The target was a TusA-related sulfurtransferase from Eubacteriales: MIQRRMTLDHPIGLHDVRKVVERIKNIGEGEELVIQMSSQDSFRAEGIFSVLDKKDYQWTAKGGHDGNDYYIVARKR

The starting binder was a nanobody, numbered here sequentially along its chain: QVQLQESGGGLVQAGGSLRLSCAASAANVRFNAMGWYRQAPGKERAAAAAAFDNGSTWAADSVKGRFTISRDNAKNTVYLQMNSLKPEDTAVYYCAAVASSRLPGVYWGQGTQVTVSS

Predicted structure:
């Protein structure tokens, strides 16, 4: 499994959803995208979850070790 | 379907304490994050605190040292212990949760009013 990474700057918004749409085009079978953001944006990520679902990517999300970062991990279904 | 139910809000004088609770009513749903946003009159909704399924937590600078978030994963419940309350803490407090399995998405409660009088 190959991990590809991107980081979104606080605060996340519509332009970040567009960045994810563009980046996920390069994520195929055998790869996963790790999207890092501030924990304070964890509940603002609905647009990202929606686009991943729409593009048929499965996703999970988790907090980082110290609680300051939040991660969405996406794979092609 | 996932529903979030907040409780514990109310009126309290400055320097006082309140404990908010939020229970998620959904069978077999695990939440990778649960937390609290608040919206004061005339302001945008802002994140107050979050608790993640790995046990780590985050709190906004404005509430660090005064608010403590915790969760009981067996009950799908998150708590916010609010101490040393100030009038500027007056807001509607919204519970939020993120699920990534079975019923994926972000879920919000209806909000509970916290009013801190001087």
């Amino acid at each position: 499994m190959i991990q590809r990474r991107m980081t979104l700057d606080h605060p996340i918004g519509l332009h970040d959803v567009r960045k994810v749409v563009e980046r996920i085009k390069n994520i195929g079978e055998g790869e996963e995208l790790v999207i890092q953001m501030s924990s304070q944006d964890s509940f603002r990520a609905e647009g990202i979850f929606s686009v991943l679902d729409k593009k048929d990517y499965q996703w999970t999300a988790k907090g980082g070790h110290d609680g300051n970062d939040y991660y969405i991990v996406a794979r092609k279904r | 379907q996932v529903q979030l139910q907040e409780s514990g809000g109310g009126l309290v004088q400055a320097g006082g304490s309140l404990r908010l609770s939020c229970a998620a009513s959904a069978a077999n749903v695990r939440f990778n994050a649960m937390g609290w946003y608040r919206q004061a009159p005339g302001k945008e909704r802002a994140a107050a605190a979050a608790a993640f399924d790995n046990g780590s937590t985050w709190a906004a600078d404005s509430v660090k040292g005064r608010f403590t978030i915790s969760r009981d994963n067996a009950k799908n419940t998150v708590y916010l212990q609010m101490n040393s309350l100030k009038p500027e803490d007056t807001a509607v407090y919204y519970c939020a949760a993120v699920a990534s399995s079975r019923l994926p998405g972000v879920y919000w409660g209806q909000g509970t009013q916290v009013t801190v009088s001087s």

Every structure and every verdict that follows came from prediction, with no affinity ever measured.

The first mutant, Asn32Ser/Ala97Met, improved the modelled interface and became the running best. In CDR1, Ser32 kept the asparagine's contact with target Ala61 and hydrogen bond to target Tyr70, and also nestled against that tyrosine. In CDR3, Met97 only grazed target Phe43, as alanine had. Elsewhere, binder Asp53 and Ser100 gained hydrogen bonds to the target's backbone, while binder Arg45 lost its bond to target Arg44. The shorter serine may have allowed a closer approach, though the edits were not tested separately.

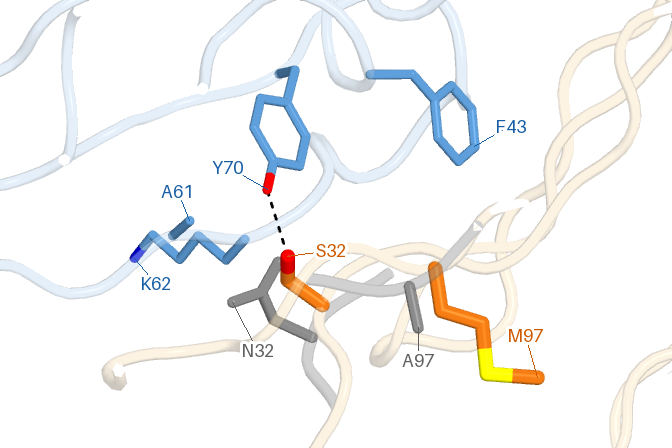
Asn32Ser/Ala97Met with target Phe43, Ala61, Lys62 and Tyr70, showing old side chains in gray, new ones in orange and target residues in blue. In every panel, a dashed line is a polar contact in that particular model; the text follows the consensus of the predictions, so the two can differ.

Asp53Gln/Pro104Thr was predicted to be strongly deleterious. In CDR2, Asp53 had rested against target Lys62 and hydrogen-bonded to the backbone of Gly63, whereas the longer, neutral glutamine found no lasting partner. In CDR3, Thr104 reached target Trp59, but neighboring Leu103 lost target Phe49.

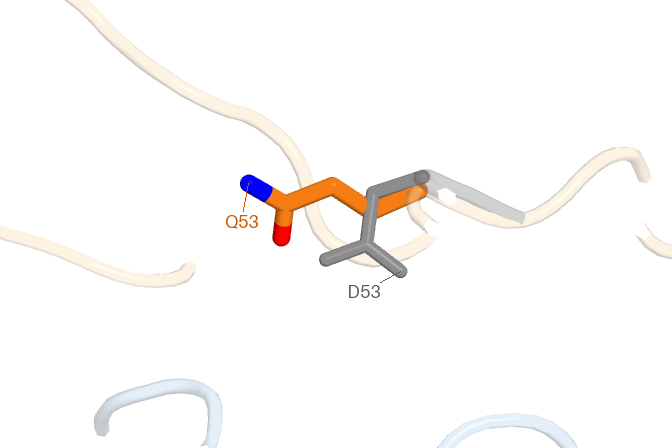
Asp53Gln, with the old binder laid onto the new pose and no target residue near enough to draw.

With Asp53Leu/Gly105Trp, the modelled interface deteriorated sharply. The binder could not be placed reliably, so there were no new contacts to read. Leucine's side chain cannot hydrogen-bond as aspartate's can, and tryptophan added great bulk to CDR3 beside target Phe49; either could have been responsible.

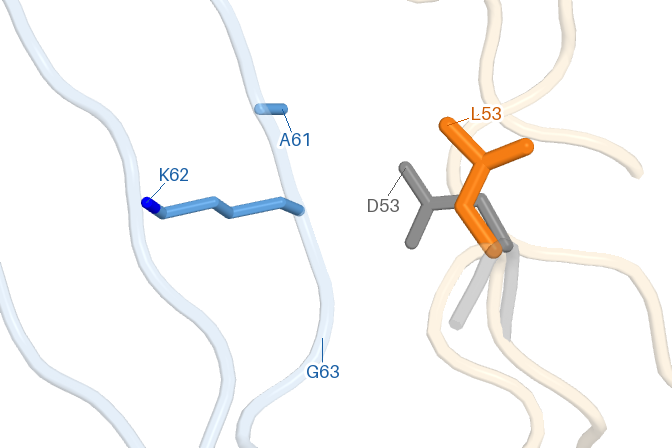
Asp53Leu, laid onto the earlier pose, with target Ala61, Lys62 and Gly63.

The calculation also heavily disfavored Ala33Met/Gly105Phe. Met33 in CDR1 made only glancing contacts, as alanine had. Phe105 spread across target Glu46, Phe49, Ser50 and Trp59, but binder Leu103 lost Phe49 and binder Val106 lost Phe43. The new ring may have displaced hydrophobic contacts that already suited this surface.

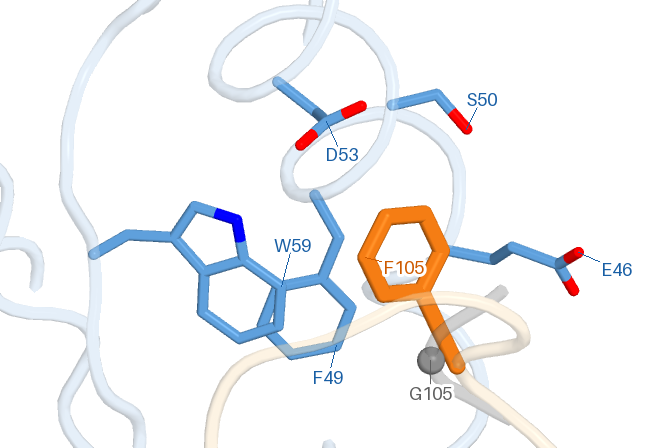
Gly105Phe with target Glu46, Phe49, Ser50, Asp53 and Trp59.

For Ala96Met/Pro104Tyr, both in CDR3, the predicted effect was strongly negative. Met96 lay against target Phe43, as alanine had, while Tyr104 gave up proline's faint contact with target Glu46 and found nothing stable. Binder Leu103 and Val106 again lost their aromatic partners, suggesting that the added bulk had shifted the loop.

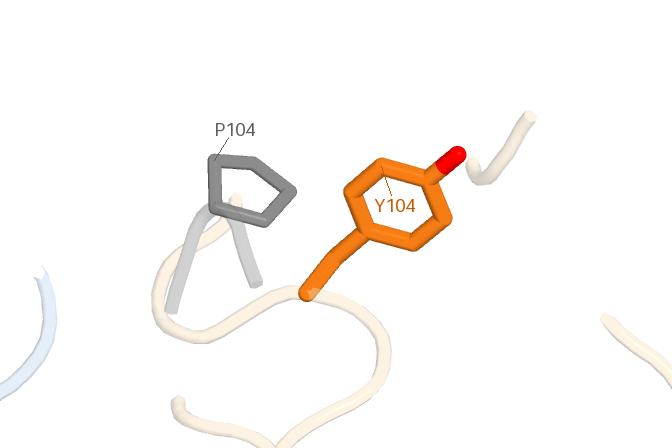
Pro104Tyr, with no target residue near enough to draw.

Ser32Asn/Arg102Lys was predicted to destabilize the complex. The restored asparagine touched target Ala61 and Tyr70 as serine had, and Lys102 in CDR3 stayed peripheral. However, the backbone hydrogen bonds gained in the first mutant, from binder Asp53 to target Gly63 and binder Ser100 to target Ala61, disappeared. That pointed toward a role for Ser32, although the lysine prevented a clean test.

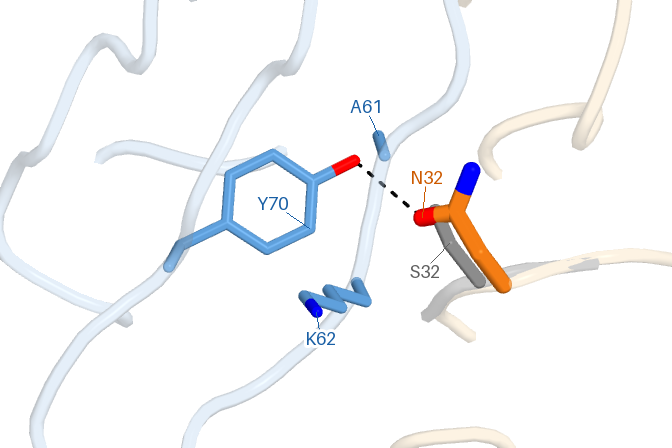
Ser32Asn with target Ala61, Lys62 and Tyr70.

Gly35Tyr/Phe52Asn proved strongly deleterious in the prediction, and its binding position was uncertain. Gly35 in CDR1 had sat at the edge of target Phe43, perhaps with no room for a ring. Phe52 in CDR2 had covered target Ser39, Gly63, Gly67 and Tyr70, a patch that a small polar amide would probably cover poorly.

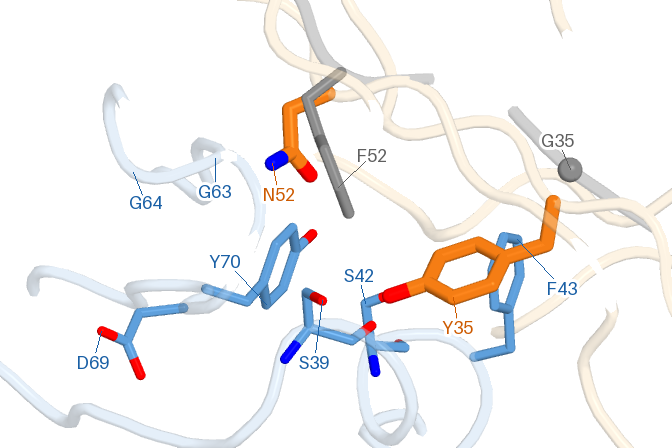
Gly35Tyr/Phe52Asn, laid onto the earlier pose, with target residues including Ser39, Phe43, Gly63 and Tyr70.

The predicted effect of Asn54Tyr/Ser100Gly was negative. Asn54 in CDR2 had hydrogen-bonded to the backbone of target Gly63 and Gly64, and tyrosine traded that for contact with Lys62. Gly100 kept its main-chain bond to target Ala61, though binder Ser101 lost target Thr60. Glycines leave their backbone accessible, so a compact polar partner plausibly suited this loop better.

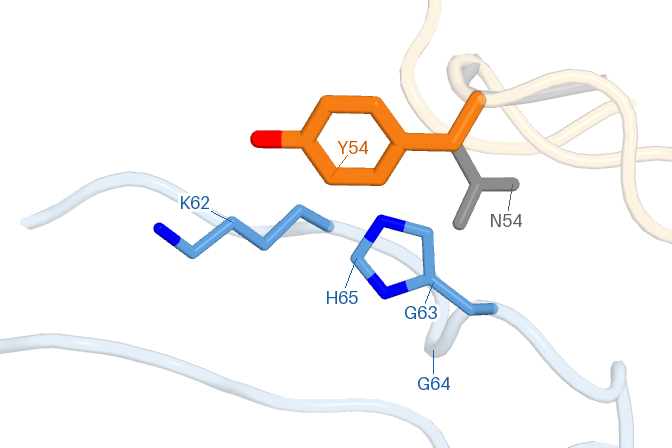
Asn54Tyr with target Lys62, Gly63, Gly64 and His65.

Phe52Leu/Asn54Thr was favored by the calculation and became the running best. Leu52 let go of target Tyr70 but still covered Ser39, Gly63 and Gly67. Thr54 kept the hydrogen bond to target Gly64, gave up the one to Gly63, and fitted against both glycines and His65. Together, the smaller hydrophobe and the threonine, with both hydroxyl and methyl groups, may have followed this target loop more closely.

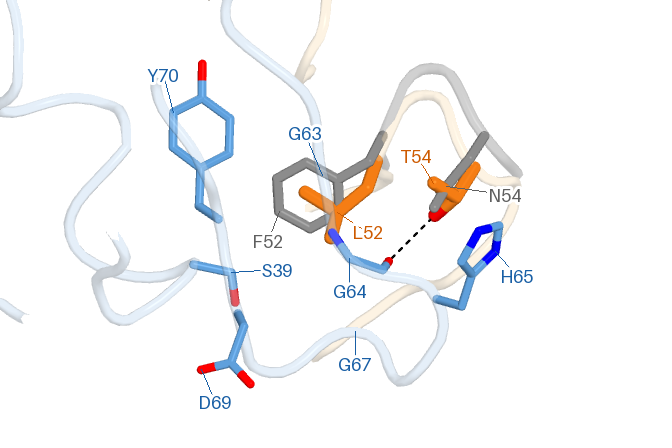
Phe52Leu/Asn54Thr with target residues including Ser39, Gly63, Gly64, His65, Gly67 and Tyr70.

Asp53Thr, alone, was predicted to destabilize the complex severely, leaving no dependable placement. This isolated the binder position already altered in the glutamine and leucine mutants. Aspartate's bond to the backbone of target Gly63, and perhaps its charge near Lys62, seemed hard to replace even with another small polar residue.

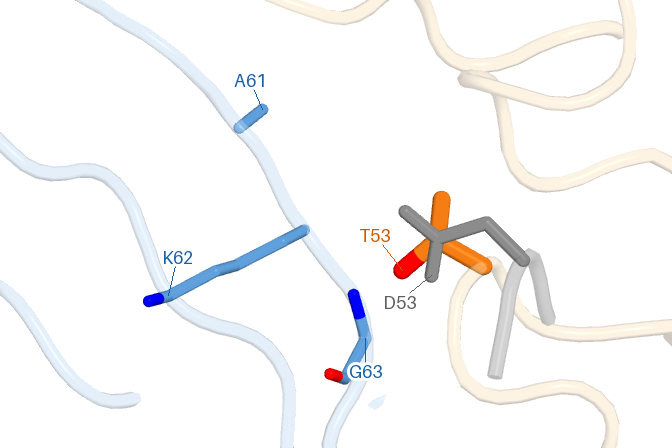
Asp53Thr, laid onto the earlier pose, with target Ala61, Lys62 and Gly63.

Gly105Asp was predicted to be deleterious. The aspartate reached target Phe49 and Trp59, but brought a negative charge close to target Glu46, and binder Leu103 lost Phe49. Repulsion may have contributed, although phenylalanine here had accompanied the same loss, suggesting that crowding mattered too.

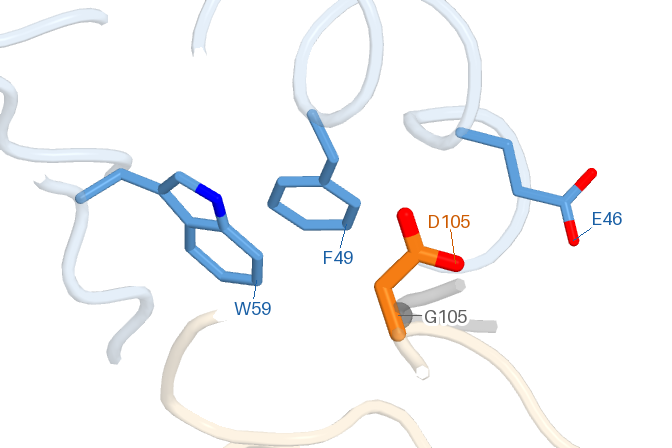
Gly105Asp with target Glu46, Phe49 and Trp59.

The modelled interface deteriorated greatly with Ser100Gly/Pro104His. Gly100 again preserved the main-chain bond to target Ala61, and His104 merely brushed target Trp59. Binder Arg102 gained a salt bridge to the target's Asp53, but binder Leu103 lost both that residue and Phe49. The new polar contacts apparently did not make up for a rearranged CDR3.

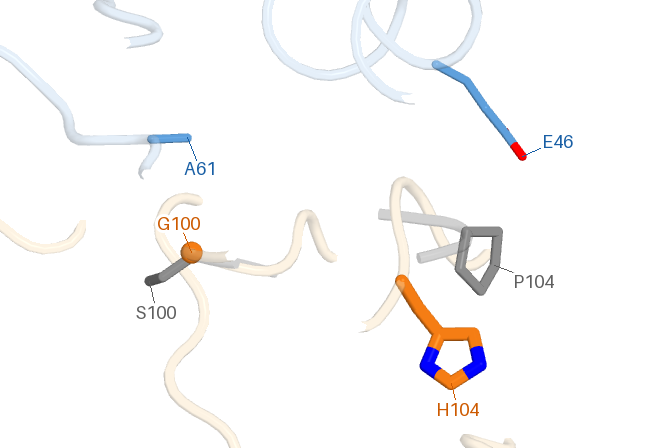
Ser100Gly/Pro104His with target Glu46 and Ala61.

Ser32Gln/Ser101Asn was strongly disfavored by the calculation. Gln32 kept target Ala61 but lost Lys62 and Tyr70, hydrogen bond included. Asn101 in CDR3 no longer held target Thr60, and binder Ser100 lost its bond to Ala61. The larger amides may have fitted less well along this target strand.

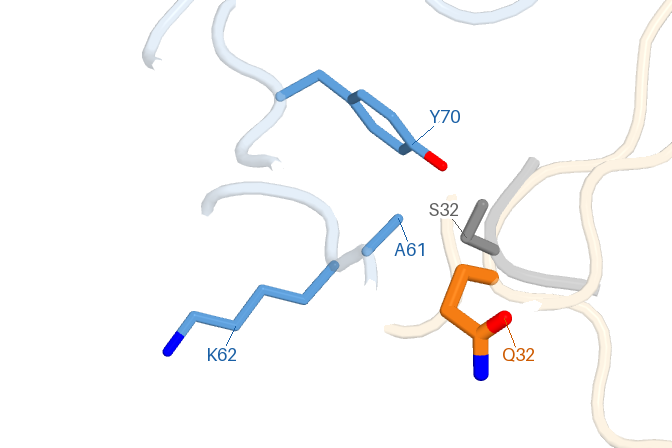
Ser32Gln with target Ala61, Lys62 and Tyr70.

Leu103Ile had a large negative predicted effect, and the model could not settle on a placement. Leucine had lain against the target's Phe49 and Asp53. Isoleucine is the same size but branches nearer the backbone, so side-chain shape or loop conformation probably mattered more than hydrophobicity alone.

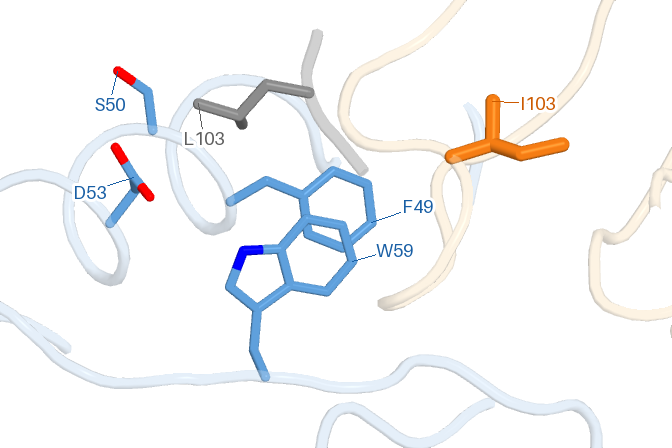
Leu103Ile, laid onto the earlier pose, with target Phe49, Ser50, Asp53 and Trp59.

Met34Leu was predicted to be severely deleterious, again without a reliable placement. Met34 in CDR1 had hardly touched target Phe43, so contacts did not explain the result. This side chain usually points into a nanobody's core and may have supported the binding loops.

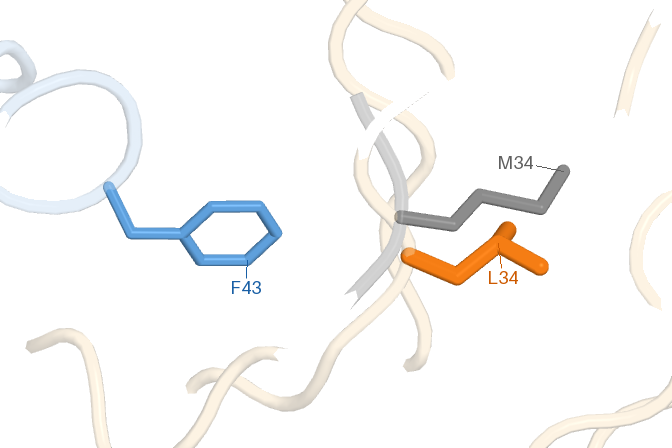
Met34Leu with target Phe43.

Pro104Lys was predicted to be beneficial and became the running best. Proline had only skimmed target Glu46 and Phe49, whereas lysine lay along Trp59 and hydrogen-bonded to its backbone. Binder Arg30 gained hydrogen bonds to target Thr60 and Ala61, and binder Tyr37 to target Arg44, although binder Ser100 lost its bond to Ala61. Lysine's flexible stem and polar tip plausibly suited an aromatic ring beside exposed backbone. Threonine, tyrosine and histidine here had not made that bond, though each came with another edit.

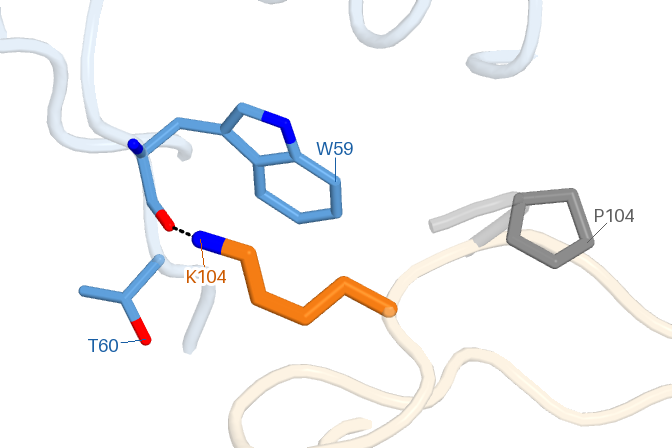
Pro104Lys, with the old binder laid onto the new pose, beside target Trp59 and Thr60.

The overall best design thus carried Asn32Ser/Phe52Leu/Asn54Thr/Ala97Met/Pro104Lys, and its confidently modelled interface was far better than that of the start. Its sequence was: QVQLQESGGGLVQAGGSLRLSCAASAANVRFSAMGWYRQAPGKERAAAAAALDTGSTWAADSVKGRFTISRDNAKNTVYLQMNSLKPEDTAVYYCAMVASSRLKGVYWGQGTQVTVSS

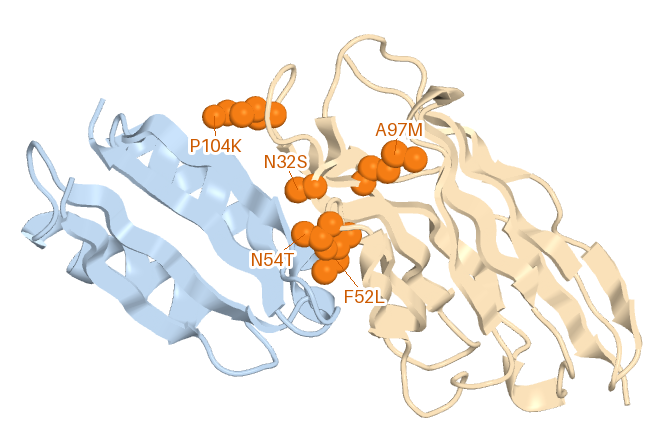
The final complex, with the target pale blue, the binder pale orange and side chains that differ from the start as orange spheres.

For this target, the predictions favored hydrophobic cover over the helix bearing Phe43 and Phe49, supplied by the binder's compact Ala33, Ala50, Ala96, Val98 and Val106 and its framework aromatics Tyr37 and Trp108. Along the target's strand and loop from Trp59 to Gly67, they favored backbone hydrogen bonds from binder Arg30, Asp53, Thr54, Ser56, Ser100 and Lys104. The preferred binder side chains were a small hydroxyl at 32 facing target Tyr70, a moderate hydrophobe at 52, aspartate at 53, a compact polar group at 54 and lysine at 104.

The calculation disfavored replacing binder Asp53, Met34 or Leu103, even conservatively, and placing an acid at 105 near target Glu46. It also disfavored mutants with added bulk at binder positions 33, 35, 96 or 105, though those edits came in pairs. New contacts were often not enough when existing ones were lost along the way.